We start with a 118-residue nanobody lying across the strands of its target, an HLGFF motif protein from Kingella. All the structures here are predicted, and every verdict on binding is computed from them, with nothing measured.

The target: MHYFSIADADGRHLGFLVMDAGENESGGQFALSIAEDAQEFPAALLKLAQNQDALFWQATPRGVNLNDGDGRLIGSIFEETLTLAGQRYLLQDLTGSL

The starting nanobody: EVQLQASGGGLVQPGGSLRLSCAASGITSDPIVVSWYRQAPGKQREVVATILLLGITFYQDSVEGRFTISRDMAKNTVYLQMNSLKPEDTAVYFCNALIFEGRFRHYWGQGTQVTVSS

A model of the two together, with the target as the first chain:
């Protein structure tokens, strides 16, 4: 499991991104845990966070692609930047921060 | 079947304290993320506090220093200790757990009412 906190451009905490490492660590599932009234998330992404449908990540040479259950590209991660539905967020890796 | 049981709500005076409990049953994996949400009448549901399986905690600014989220792994129970309660804390409180059992799923407990009034 990889754990990330999500923040807006001003550093306001919005929620979490959790990634299953998968067997080969090149792809797996992810989930969002965010507040319902987080204004920095588009309504479509709040719907994804509330939906029980599987969401997927895949490593690429340019970072990580994020896909919905139909294989549609919905976002990406590059370095410490999360892009979802055309909006940019800051990620902080929490894995191993104990 | 996974079930979350939220309890511990009640009526208290300003400055009082309550402890909420969220007990999980029917789980085969420890919850990855457990959050307390609250919803006041006419408002959207908002996150109050979160605890990760790693033990890292996060709090909404308005409750930091007054509320403490904690976890008893042996009892599969997450607590929200609420101190120095204010009328603004009046809401229905819900717990949510993110669990991975072949896939990620969110589970919700039923709400427990907290009323802070003189």
């Amino acid at each position: 499991m990889h754990y990330f906190s999500i923040a807006d451009a001003d550093g306001r905490h919005l929620g979490f991104l959790v990634m299953d490492a998968g067997e080969n660590e090149s792809g797996g599932q992810f989930a969002l845990s965010i507040a319902e009234d987080a204004q920095e998330f588009p309504a479509a992404l709040l719907k994804l966070a509330q939906n029980q449908d599987a969401l997927f990540w895949q490593a690429t040479p340019r970072g990580v692609n994020l896909n919905d259950g139909d294989g549609r590209l919905i976002g990406s991660i590059f370095e410490e930047t999360l892009t979802l539905a055309g909006q940019r967020y800051l990620l902080q890796d929490l894995t191993g921060s104990l | 079947e996974v079930q979350l049981q939220a309890s511990g709500g009640g009526l208290v005076q300003p400055g009082g304290s309550l402890r909420l409990s969220c007990a999980a049953s029917g789980i085969t994996s420890d919850p990855i993320v457990v959050s307390w949400y609250r919803q006041a009448p006419g408002k959207q549901r908002e996150v109050v506090a979160t605890i990760l399986l790693l033990g890292i905690t996060f709090y909404q600014d308005s409750v930091e220093g007054r509320f403490t989220i904690s976890r008893d792994m042996a009892k599969n129970t997450v607590y929200l200790q609420m101190n120095s309660l204010k009328p603004e804390d009046t809401a229905v409180y819900f717990c949510n757990a993110l669990i991975f059992e072949g896939r990620f799923r969110h589970y919700w407990g039923q709400g427990t009412q907290v009323t802070v009034s003189s």

We number straight along each chain, without an antibody scheme. In CDR1, I32 rests against target M1, Y3 and V18. In CDR2, T50, L52 and F58 gather around target F16, while L54 meets target Y3. In CDR3, F104 spreads over target M1, V18, D20, Q29, F30 and A31, with the binder's L98 and F100 beside it, and G102, R103 and H106 supply hydrogen bonds. The framework joins in through Y37 and V47.

Each mutant is built on the best design so far, the incumbent, and compared with it. Mutations are always in the binder.

## Mutant 1

With F100N+H106L, the nanobody likely ranks far below the incumbent as a binder. F100 normally covers target M1, D20 and Q29, and H106 hydrogen-bonds to the backbone of target L32. Asparagine offers less nonpolar surface, and a leucine side chain cannot hydrogen-bond. Either loss could matter, but the mutant cannot be placed reliably enough to tell.

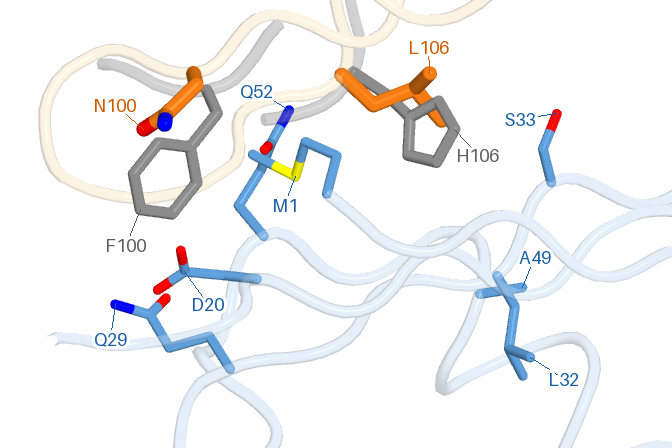
F100N+H106L is laid onto the earlier pose near target M1, D20 and L32, with old side chains gray, new ones orange and target residues blue. Here and below, any dashes link polar atoms that lie close in one sampled model; the discussion ignores those that don't recur across predictions.

## Mutant 2

With V33Q+R105Q, predicted engagement of the target wanes sharply. V33 only brushes target V18 and S33, and R105 grazes target Q52, yet the mutant finds no convincing placement. Such faint contacts do not explain the loss, though a longer, polar side chain may fit poorly beside target V18.

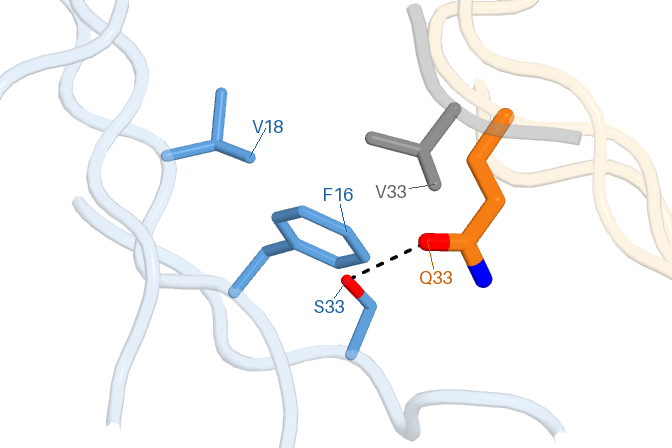
V33Q is shown beside target F16, V18 and S33.

## Mutant 3

Against the incumbent, L52M+F58Y loses on predicted affinity. M52 keeps leucine's contacts with target Y3 and F16 and adds L94, while Y58 holds target H13 and F16 but lets go of L94. Tyrosine's hydroxyl may be unwelcome on this largely nonpolar patch, although the more flexible methionine could also be responsible.

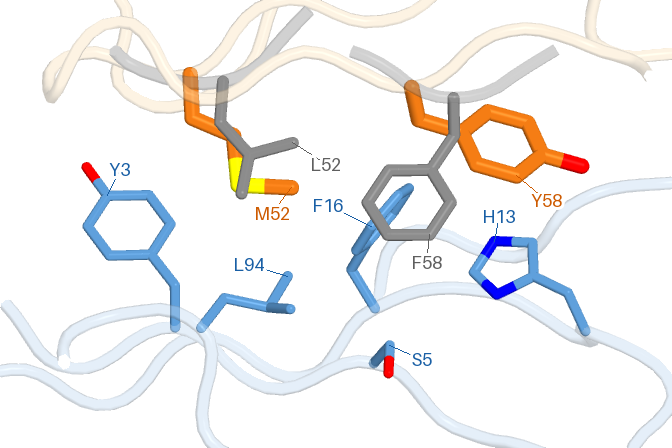
L52M+F58Y appears among target Y3, H13, F16 and L94.

## Mutant 4

F58M+F104H leaves the nanobody a much weaker binder in the prediction, with no dependable pose. Both phenylalanines normally cover broad surfaces, F58 around target F16 and F104 around target V18 and A31. Histidine keeps a ring at 104, but a smaller, more polar one, which plausibly suits those nonpolar neighbors less well.

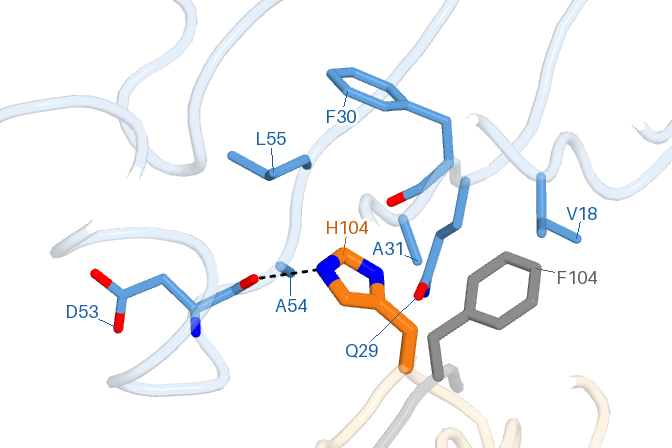
F104H is drawn with target V18, Q29, F30 and A31.

## Mutant 5

With V33I+F58L, the nanobody likely binds on a par with the incumbent. I33 reaches further than valine, settling against target F16, V18 and S33. L58 retains target H13 but gives up F16 and L94. A gain may offset a loss, or neither may matter much. We stay with the starting design.

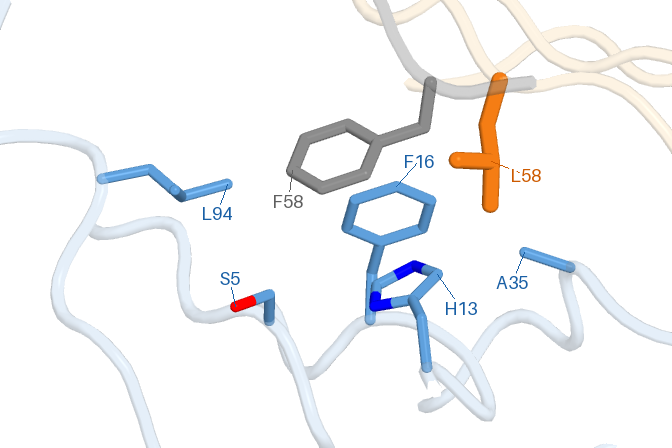
F58L is seen near target H13, F16 and L94.

## Mutant 6

With I32V+L53G, predicted engagement intensifies. Valine preserves the packing against target M1, Y3 and V18, and its backbone now hydrogen-bonds to Y3. Position 53 only skims target Y3, before and after. Trimming these side chains may let the loops settle more comfortably. We carry both mutations forward in a new incumbent.

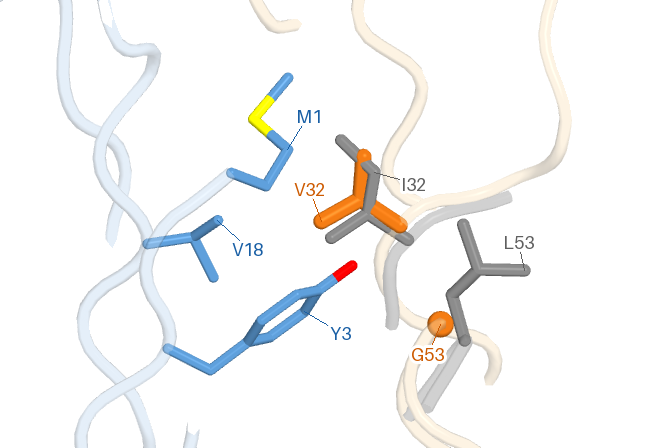
I32V+L53G is shown with target M1, Y3 and V18.

## Mutant 7

I56V+F104T loses heavily to the new incumbent on computed affinity. Position 56 still touches target L98. T104 makes hydrogen bonds to target Q29 and F30, but abandons M1, V18 and D20, and neighboring R103 loses its hold on target Q52 and D53. New hydrogen bonds apparently cannot replace the surface that a phenyl ring buries.

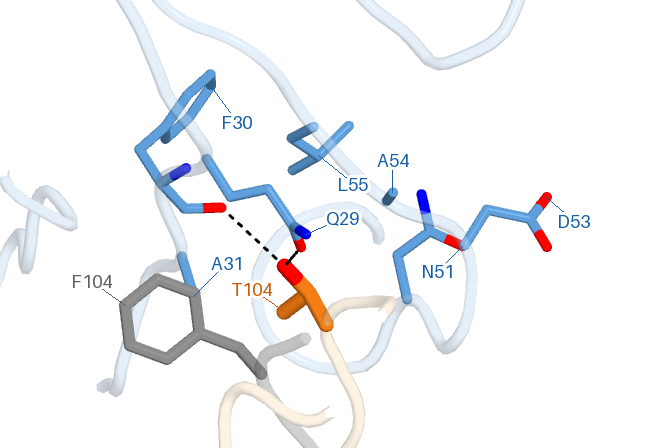
F104T appears beside target Q29, F30 and A31.

## Mutant 8

T50I+F104M is predicted to leave a far weaker binder. I50 meets target F16, as threonine does. M104 keeps target M1, F30 and A31 but loses V18 and D20. Being hydrophobic may not be enough at 104, where a broad, flat ring seems to fit. Extra bulk at 50 could contribute too.

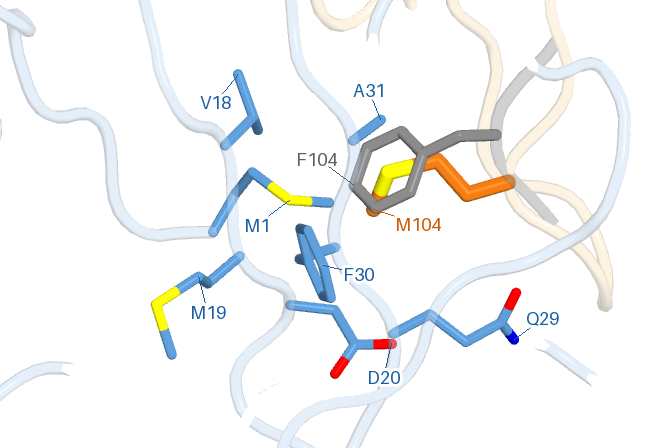
F104M is drawn among target M1, V18, D20, F30 and A31.

## Mutant 9

With V33Q+G53Y, the binder likely falls far below the incumbent. Both positions start with only glancing contacts, and the mutant has no trustworthy placement. Tyrosine may crowd target Y3, but this is also our second large loss involving Q33, which strengthens the suspicion about a polar side chain there.

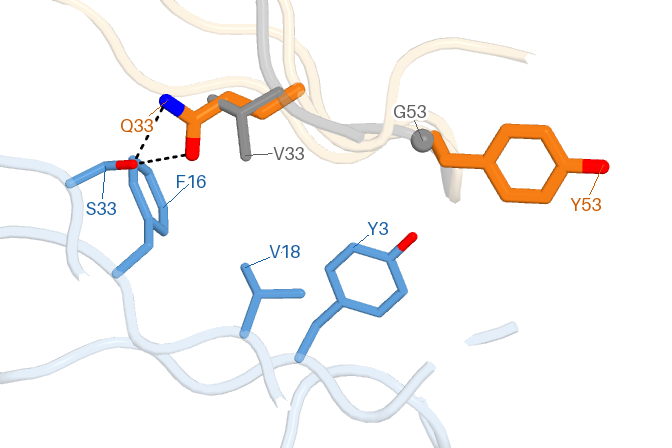
V33Q+G53Y is seen with target Y3, F16, V18 and S33.

## Mutant 10

With G102S+R103N, modelled engagement persists essentially unchanged. S102 keeps the hydrogen bond to target Q29, which comes from the binder's backbone and needs no particular side chain. N103 still bonds to the backbone of target Q52, though contact with D53 goes. Arginine's charge therefore looks dispensable. Neither mutation is kept.

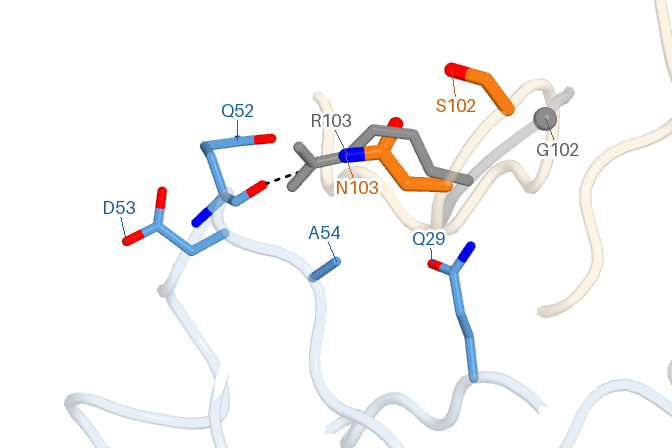
G102S+R103N is shown near target Q29, Q52 and D53.

## Mutant 11

Against the incumbent, L54P+F58I ties on predicted affinity. P54 stays on target Y3 and adds target L98. I58 keeps target H13 and F16 but releases L94, which the binder's I56 picks up. These nonpolar residues seem able to share the work of covering the patch. The incumbent stands.

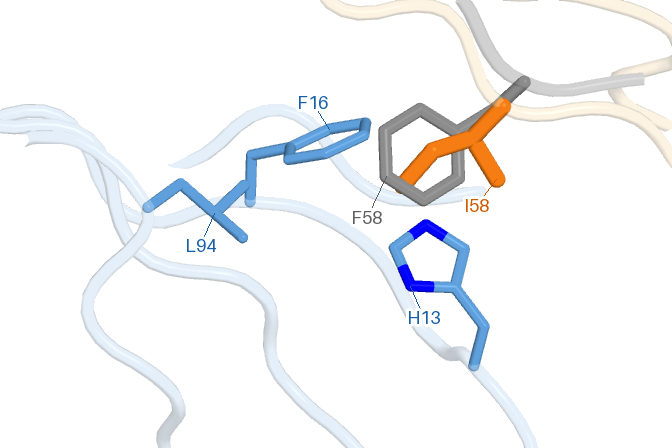
F58I appears with target H13, F16 and L94.

## Mutant 12

V33N+R103D leaves what we expect to be a much weaker binder. N33 gains a hydrogen bond to target S33, but the adjacent V32 slips off target M1. D103 loses the bond to target Q52 and the packing against D53, whose negative charge may repel it. Polarity at 33 is again a suspect, though we cannot divide the blame.

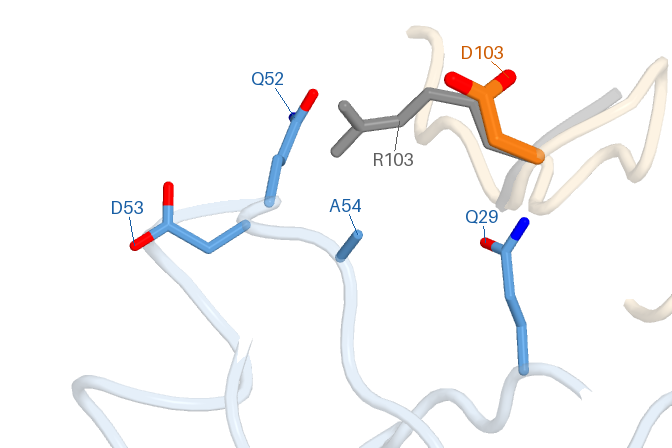
R103D is drawn beside target Q29, Q52 and D53.

## Mutant 13

With T50A+L54N, the nanobody likely ranks above the incumbent as a binder. Locally the partners are the same: target F16 for A50, and target Y3 for N54. The differences lie in the framework. Y37 now bonds to the backbone of target S33 and leans on target A35, Q44 bonds to target E40, and E46 no longer sits near the like charge of target D37.

Perhaps the smaller side chains let the whole nanobody shift a little. Both mutations go forward.

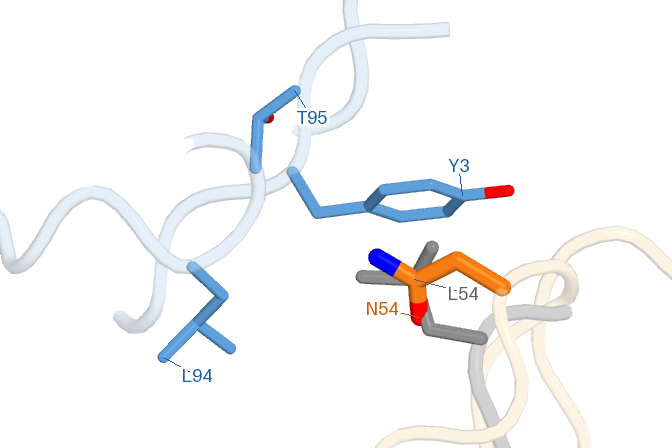
L54N is seen near target Y3, L94 and T95.

## Mutant 14

With V32I+N54P, computed engagement wanes. Restored isoleucine touches only target Y3, where valine also reaches M1 and V18. P54 loses asparagine's contact with target Y3, and the binder's Q44 and Q60 lose hydrogen bonds. Both isoleucine and proline pack more fully in earlier designs, so their fit probably depends on the surrounding residues.

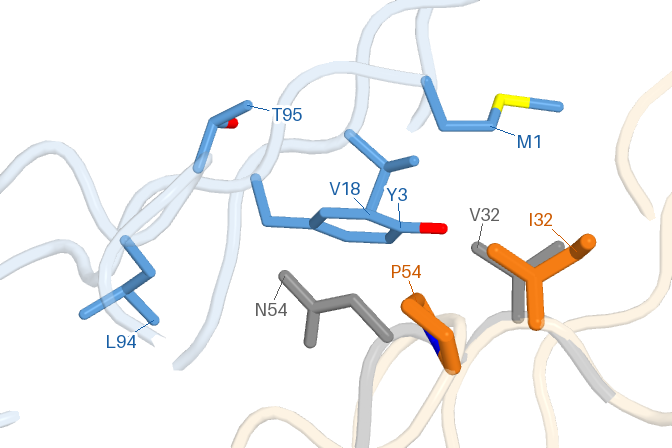
V32I+N54P is shown among target M1, Y3, V18 and L94.

## Mutant 15

N96K+R103A loses to the incumbent on modelled affinity. Position 96 trades a faint contact with target S33 for one with target A49, finding no charged partner. A103 gives up both packing and a hydrogen bond at target Q52. The tolerated N103 retains that bond, which suggests it is useful, although the lysine may carry its own cost.

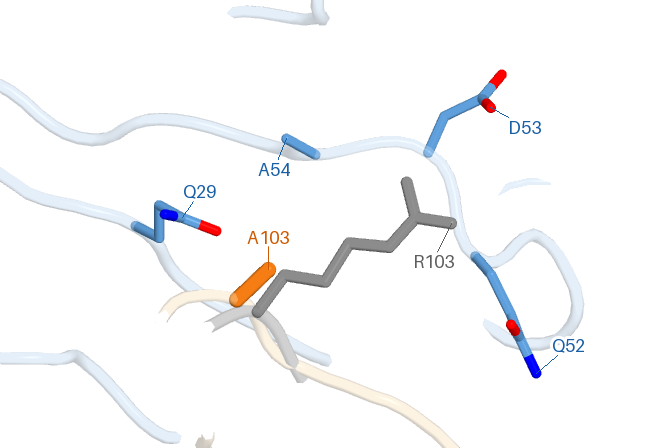
R103A appears near target Q29, Q52 and D53.

## Mutant 16

I56V+F100K leaves an equally good binder, by prediction. The shorter V56 withdraws from target S97 and L98. K100 exchanges phenylalanine's contact with target M1 for a salt bridge to target D20. Position 100 apparently need not be aromatic when its side chain can pair with that nearby acid. We keep the incumbent.

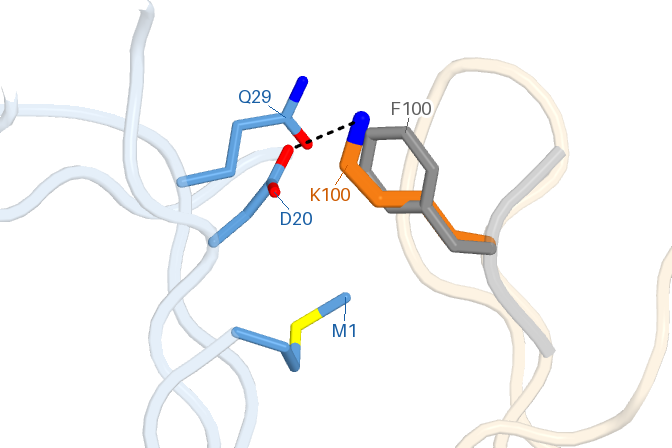
F100K is drawn with target M1, D20 and Q29.

## Mutant 17

With S35T+F58M, the nanobody likely outranks the incumbent as a binder. Threonine, with its extra methyl group, turns a marginal contact with target F16 into real packing. M58 keeps target H13, F16 and L94, shedding S5, and its flexible chain may mold well to that surface. Either could account for the gain, and both are kept.

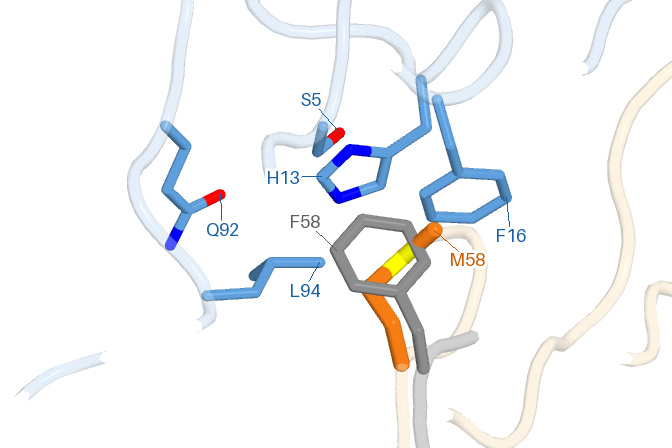
F58M is seen beside target S5, H13, F16 and L94.

## What this target asks for

Our best design is mutant 17, carrying I32V+S35T+T50A+L53G+L54N+F58M. It has a confidently modelled interface and is predicted to bind far better than the start.

Its sequence: EVQLQASGGGLVQPGGSLRLSCAASGITSDPVVVTWYRQAPGKQREVVAAILGNGITMYQDSVEGRFTISRDMAKNTVYLQMNSLKPEDTAVYFCNALIFEGRFRHYWGQGTQVTVSS

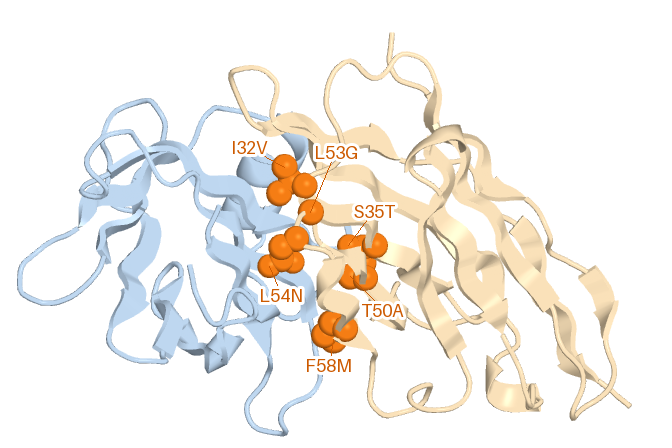
The whole final complex has the target in pale blue and the binder in pale orange, with side chains that differ from the start as orange spheres.

Because the mutations come in pairs, the lessons for single positions are inferences. The predictions favor phenylalanine at binder position 104, spread over the target surface around V18 and A31. Every mutant with histidine, threonine or methionine there fares far worse. Around that ring, they favor keeping the CDR3 hydrogen bonds to target Q29, L32 and Q52, with histidine at 106 and arginine or asparagine at 103, rather than aspartate or alanine. Position 100 accepts phenylalanine or a lysine that reaches target D20.

Around target F16, the predictions favor modest side chains that pack closely: threonine at 35, alanine at 50 and methionine at 58, where other nonpolar residues are also tolerated. Near target Y3, they favor the compact set of V32, G53 and N54, with polar framework contacts securing the far side of the interface. Finally, they favor valine or isoleucine at binder position 33 and avoiding glutamine or asparagine there, however lightly that position seems to touch the target.